# Fitting a nanobody to an acidic face of IscA

An acidic protein surface poses an awkward problem: its carboxylates are well solvated, and a binder that covers them has to replace the water it displaces. This site on IscA, an iron-binding Fe-S cluster assembly protein from Micrococcales, combines a short acidic helix, a flanking loop and several aliphatic side chains. The binder was a 113-residue nanobody. Every structure here was computed, and every gain, loss or tie is an estimate rather than a measurement.

Target sequence: MLTVTDNAQAAVKGLTADQTLPESAGLRLSLADDPGKLEVAVVSQPQPTDQVVAGSDANVYVAEDCAEVLEDQTLDAGQTADGIGFSLVPQHAG

Starting nanobody: DVQLQASGGGSVQAGGSLRLSCVASQNIETIYWMGWYRQVPGSQRERVALILGDLVNYAGSVEGRFTISRDNAKNSIYLQMNNLKPEDSAVYYCRALKRGTYWGQGTQVTVSS

Numbering is sequential along each chain and follows no antibody scheme. In the starting model, binder Tyr37, Arg47 and Arg95 met the target helix at Glu68 and Glu71, while CDR1 and CDR2 spanned the helix and the loop around target Gly36. Each candidate was compared with the best so far, the working design.

## 1. Trp33→Asn

Trp33→Asn, in CDR1, was predicted to destabilize the complex. The tryptophan had hydrogen-bonded to the backbone of target Asp65 and packed against target Val69; with asparagine, no reliable pose emerged. An amide can donate a hydrogen bond, but it probably lacked the indole's reach and nonpolar surface.

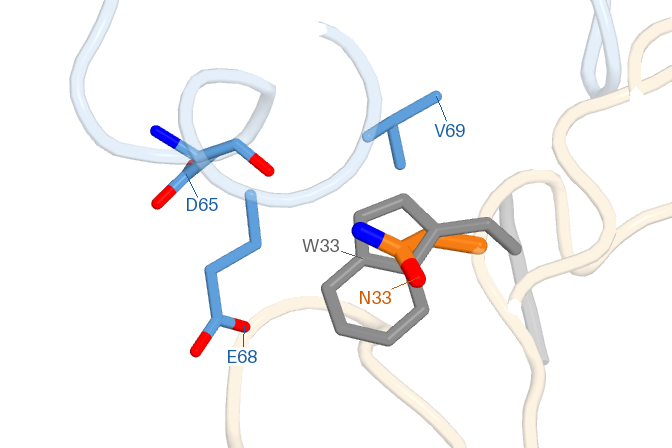
Trp33→Asn laid onto the earlier pose near target Asp65, Glu68 and Val69, with the old side chain gray, the new one orange and target residues blue. Dashes in these pictures mark polar contacts in a single prediction; the discussion ignores those that don't recur across predictions.

## 2. Leu97→Thr

The CDR3 mutation Leu97→Thr gave a poorer predicted binder. Leucine had rested against target Asp65, and the threonine candidate could not be placed with confidence. Even beside an acidic residue, a longer nonpolar side chain may offer more than a short one carrying a hydroxyl.

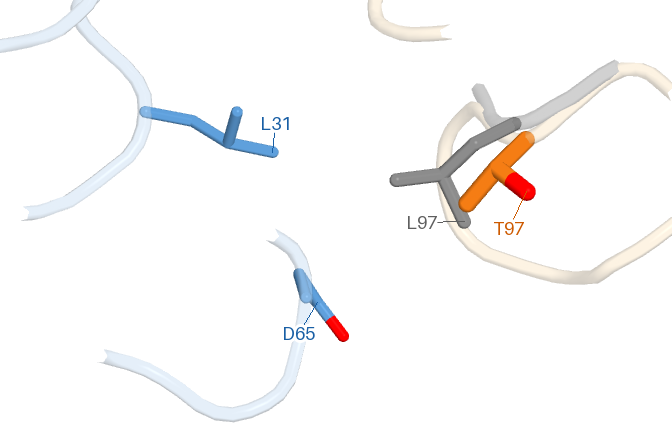
Leu97→Thr laid onto the earlier pose, with target Leu31 and Asp65.

## 3. Tyr32→Ala

With Tyr32→Ala in CDR1, the complex was predicted to be less stable. The tyrosine had lain against target Leu31 and Pro35, both natural partners for an aromatic ring. Cutting it back to a methyl presumably removed that packing, and the binding mode became uncertain.

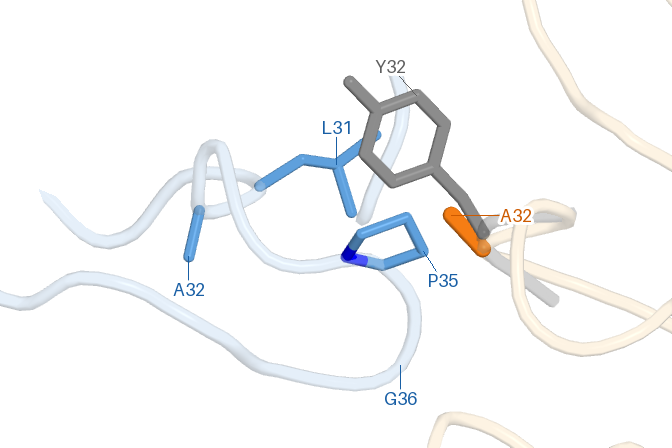
Tyr32→Ala laid onto the earlier pose, with target Leu31, Ala32, Pro35 and Gly36.

## 4. Val56→Gly

Val56→Gly, in CDR2, was predicted to stabilize the complex. Valine had only grazed target Gln73, and glycine merely brushed target Asp72 and Gln73. The real changes were next door: binder Asn57 gained a hydrogen bond to the target Glu68 backbone and packing on Val69, and the binder Tyr58 backbone bonded to target Asp72. Binder Leu55 lost its packing on Val69. Glycine's flexibility may have let the segment settle against the helix. This became the working design.

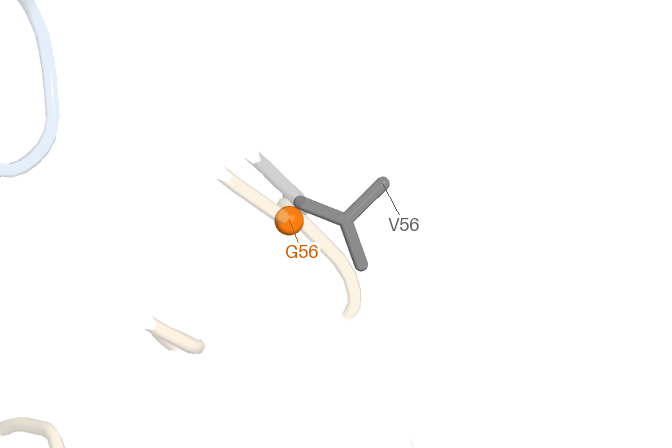
Val56→Gly, with no target residue close enough to be drawn.

## 5. Asn57→Ser

Asn57→Ser, also in CDR2, made a much better predicted binder and was carried forward. Serine kept asparagine's hydrogen bonds to target Asp72 and the Val69 backbone, along with its packing on Val69, but gave up the Glu68 backbone bond and the packing on Asp72. Binder Arg47 gained packing on target Glu68, while binder Leu55 eased off target Gln73. These contacts hardly explain so large a gain, though a compact hydroxyl may fit the helix with less strain.

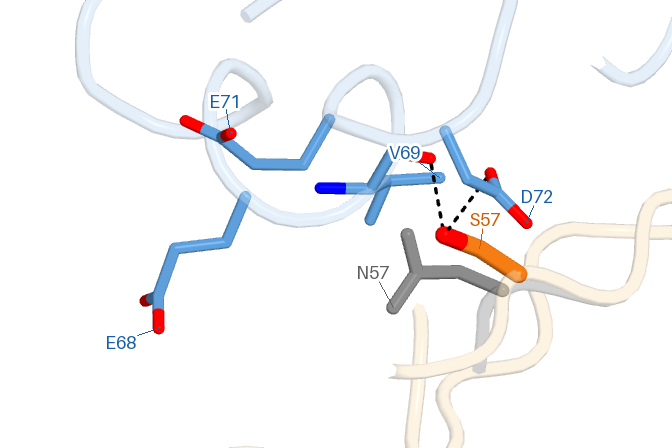
Asn57→Ser with target Glu68, Val69, Glu71 and Asp72.

## 6. Leu55→Asp

Leu55→Asp in CDR2 was predicted to destabilize the complex severely. The leucine had made only glancing contact with target Leu38, Val69, Leu70, Gln73 and Leu88, yet its replacement left no dependable pose. Those neighbors are mostly hydrophobic, so a carboxylate would probably shed water there with little compensation.

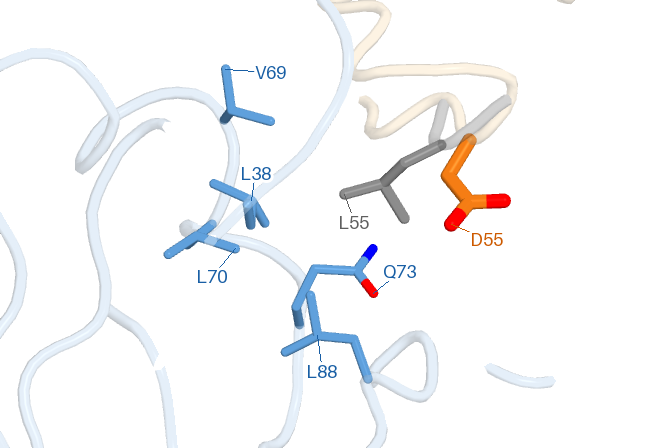
Leu55→Asp laid onto the earlier pose, with target Leu38, Val69, Leu70, Gln73 and Leu88.

## 7. Leu52→Ile

A far poorer predicted binder came from Leu52→Ile in CDR2. Leucine had bridged the target's loop and helix, packing on Gly36, Lys37, Leu38 and Val69. Its isomer could not be confidently positioned. Since the two are similar in size and hydrophobicity, shape is the likely cause: isoleucine branches closer to the backbone.

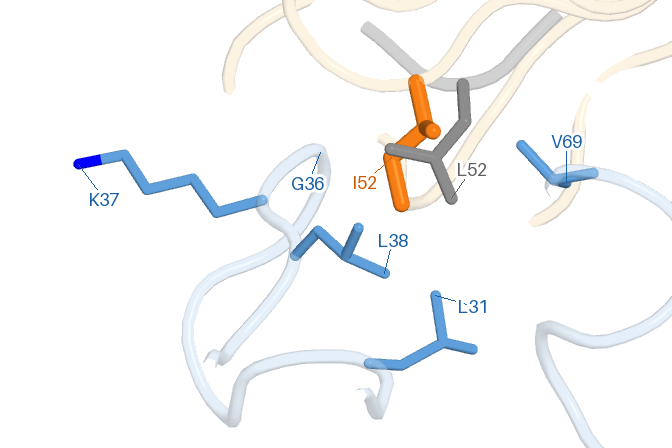
Leu52→Ile with target Leu31, Gly36, Lys37, Leu38 and Val69.

## 8. Tyr32→Thr

Tyr32→Thr was predicted to destabilize the complex substantially. In the working design, tyrosine packed on target Leu31 and Pro35 and also made a backbone-to-backbone hydrogen bond with target Gly36. Threonine retained only the Leu31 contact, and binder Tyr37 lost its packing on target Glu68. A short, branched side chain apparently held CDR1 less well against the target loop.

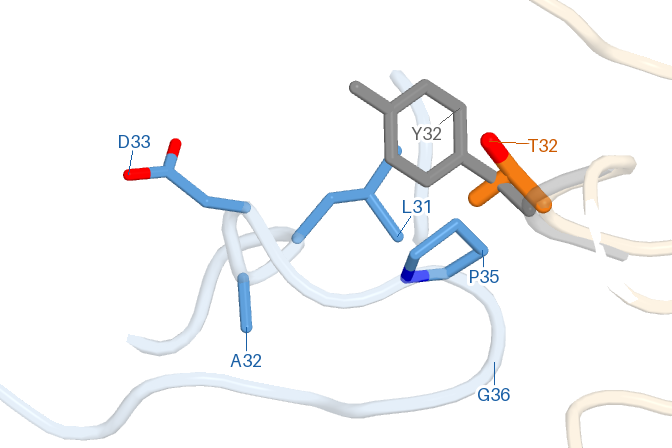
Tyr32→Thr with target Leu31, Ala32, Asp33, Pro35 and Gly36.

## 9. Tyr32→His

Tyr32→His yielded a better predicted binder, which became the working design. Histidine kept the packing on target Leu31 and the backbone bond to target Gly36, but let go of Pro35. Together with the alanine and threonine results, this suggests that a flat ring suits the position. The contacts do not show why the smaller ring outperformed tyrosine.

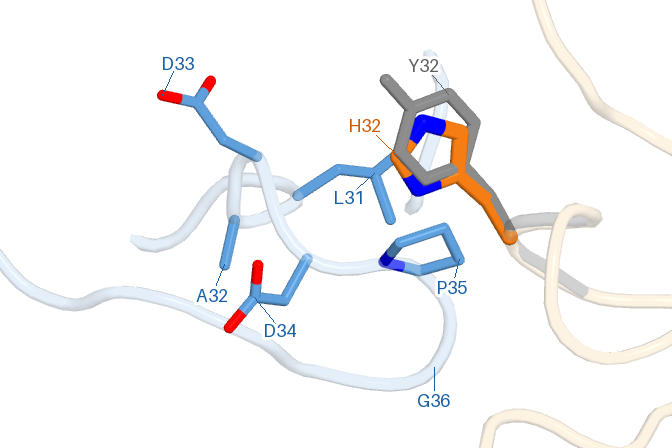
Tyr32→His with target Leu31 and loop residues Ala32 through Gly36.

## 10. Ser57→Lys

The complex was predicted to be far less stable with Ser57→Lys. Serine had sat against target Val69, hydrogen-bonding to its backbone and to Asp72; lysine produced no convincing pose. A positive charge looks attractive beside an acidic helix, but this side chain was probably too long for such close quarters.

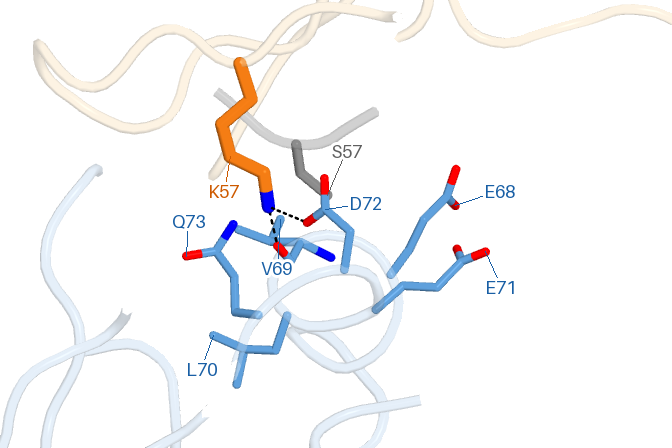
Ser57→Lys with target residues Glu68 through Gln73.

## 11. Ser57→Asn

The reversion Ser57→Asn gave a much poorer predicted binder. Asparagine made all of serine's contacts and regained the hydrogen bond to the target Glu68 backbone and the packing on target Asp72. As in candidate 5, a richer set of contacts did not mean a better prediction, perhaps because the larger amide fit less comfortably.

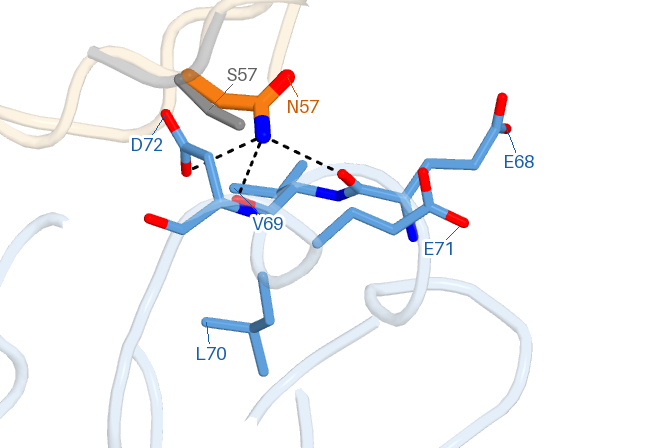
Ser57→Asn with target Glu68, Val69, Leu70, Glu71 and Asp72.

## 12. Leu50→Phe

Leu50→Phe, in CDR2, was predicted to destabilize the complex heavily. Leucine had packed against target Glu68 and Val69, and with phenylalanine the arrangement of the chains was left in doubt. The rigid ring may have been too bulky to lie between the nanobody and the helix.

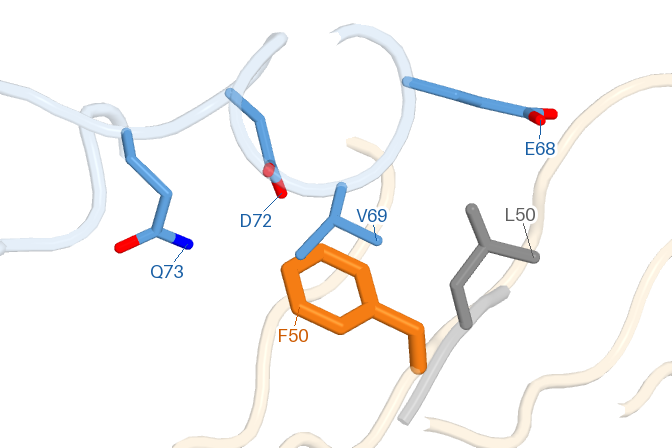
Leu50→Phe with target Glu68, Val69, Asp72 and Gln73.

## 13. Gly56→Val

Gly56→Val left predicted stability essentially unchanged, and glycine stayed in the working design. Where glycine had skimmed target Asp72 and Gln73, valine's backbone hydrogen-bonded to Gln73, and binder Leu55 again packed on target Val69. Glycine's earlier advantage thus seems to have depended on context, since the binder had acquired Ser57 and His32 in the meantime.

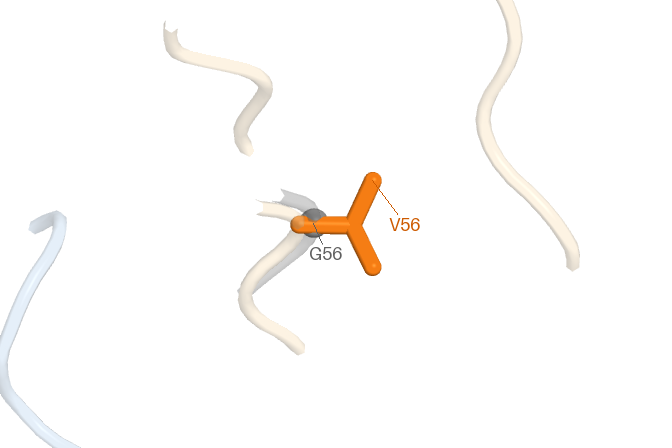
Gly56→Val, with no target residue near enough to be drawn.

## 14. Gly53→Thr

With Gly53→Thr in CDR2, the nanobody was a far poorer predicted binder. Glycine had by then been only lightly touching target Gly36, whereas threonine hydrogen-bonded to its backbone. However, binder His32 lost its own bond to Gly36 while gaining packing on target Pro35, and binder Leu52 lost its packing on target Lys37. The added side chain seems to have made its bond at its neighbors' expense.

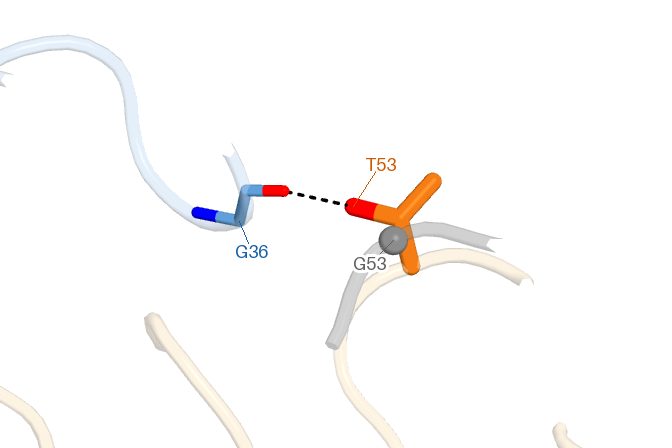
Gly53→Thr with target Gly36.

## 15. His32→Asp

His32→Asp was predicted to destabilize the complex sharply. Histidine's packing on target Leu31 and backbone bond to Gly36 disappeared, and aspartate found no lasting partner. The pose shifted, and binder Glu63 lost its contact with target His92. Removing the ring and bringing negative charge toward target Asp33 and Asp34 could both have contributed.

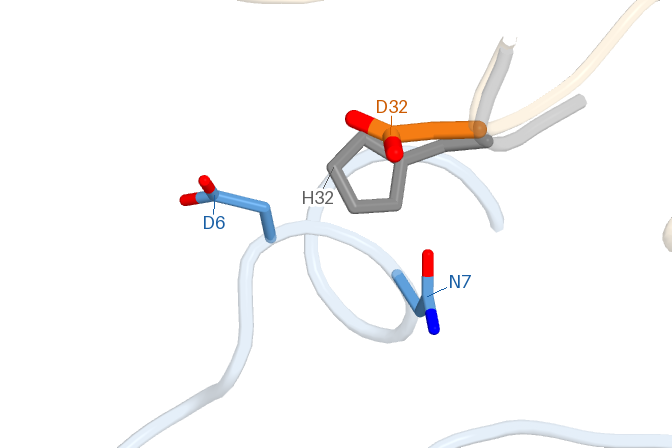
His32→Asp, with the old binder laid onto the new pose and target Asp6 and Asn7 drawn.

## 16. Leu52→Tyr

Leu52→Tyr resulted in a much poorer predicted binder. In place of leucine's packing across target Gly36, Lys37, Leu38 and Val69, there was no trustworthy pose. Tyrosine is larger and more polar, and together with the isoleucine result this points to a space closely matched to leucine's shape.

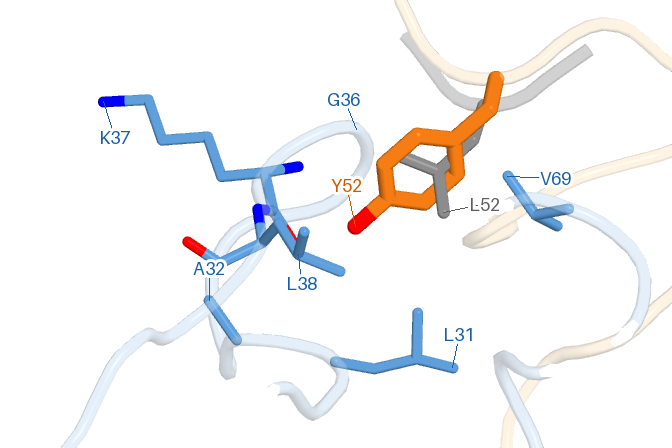
Leu52→Tyr with target Leu31, Ala32, Gly36, Lys37, Leu38 and Val69.

## What the predictions favor on this target

The best design was candidate 9, carrying Tyr32→His + Val56→Gly + Asn57→Ser. It was a far better predicted binder than the start, with a confidently modelled interface.

Final nanobody: DVQLQASGGGSVQAGGSLRLSCVASQNIETIHWMGWYRQVPGSQRERVALILGDLGSYAGSVEGRFTISRDNAKNSIYLQMNNLKPEDSAVYYCRALKRGTYWGQGTQVTVSS

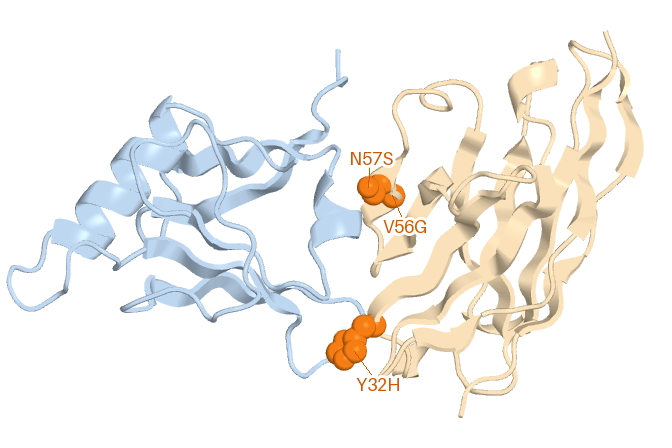
The final complex, with the target pale blue, the binder pale orange and side chains that differ from the start as orange spheres.

The predictions favor closely fitted nonpolar packing around target Val69, supplied by binder Trp33, Leu50 and Leu52. They also favor keeping binder Leu55 beside the hydrophobic patch and Leu97 in CDR3, though each was tested against only one alternative. At the target loop, they prefer a ring at binder position 32, with histidine the best tried, and glycine at 53.

Along the acidic helix, they favor a small hydrogen-bonding side chain at binder position 57, where serine met target Val69 and Asp72. Position 56 ultimately accepted glycine or valine. Binder Tyr37 and Arg95 provided a hydrogen bond and a salt bridge to target Glu68, with Arg47 packing alongside, but these were never mutated, so their importance is inferred from the model alone.

The predictions argue against acidic side chains at binder positions 32 and 55, extra bulk at 50, 53 and 57, and reshaping Leu52. On this site, a side chain's fit appeared to matter more than an added hydrogen bond or a complementary charge.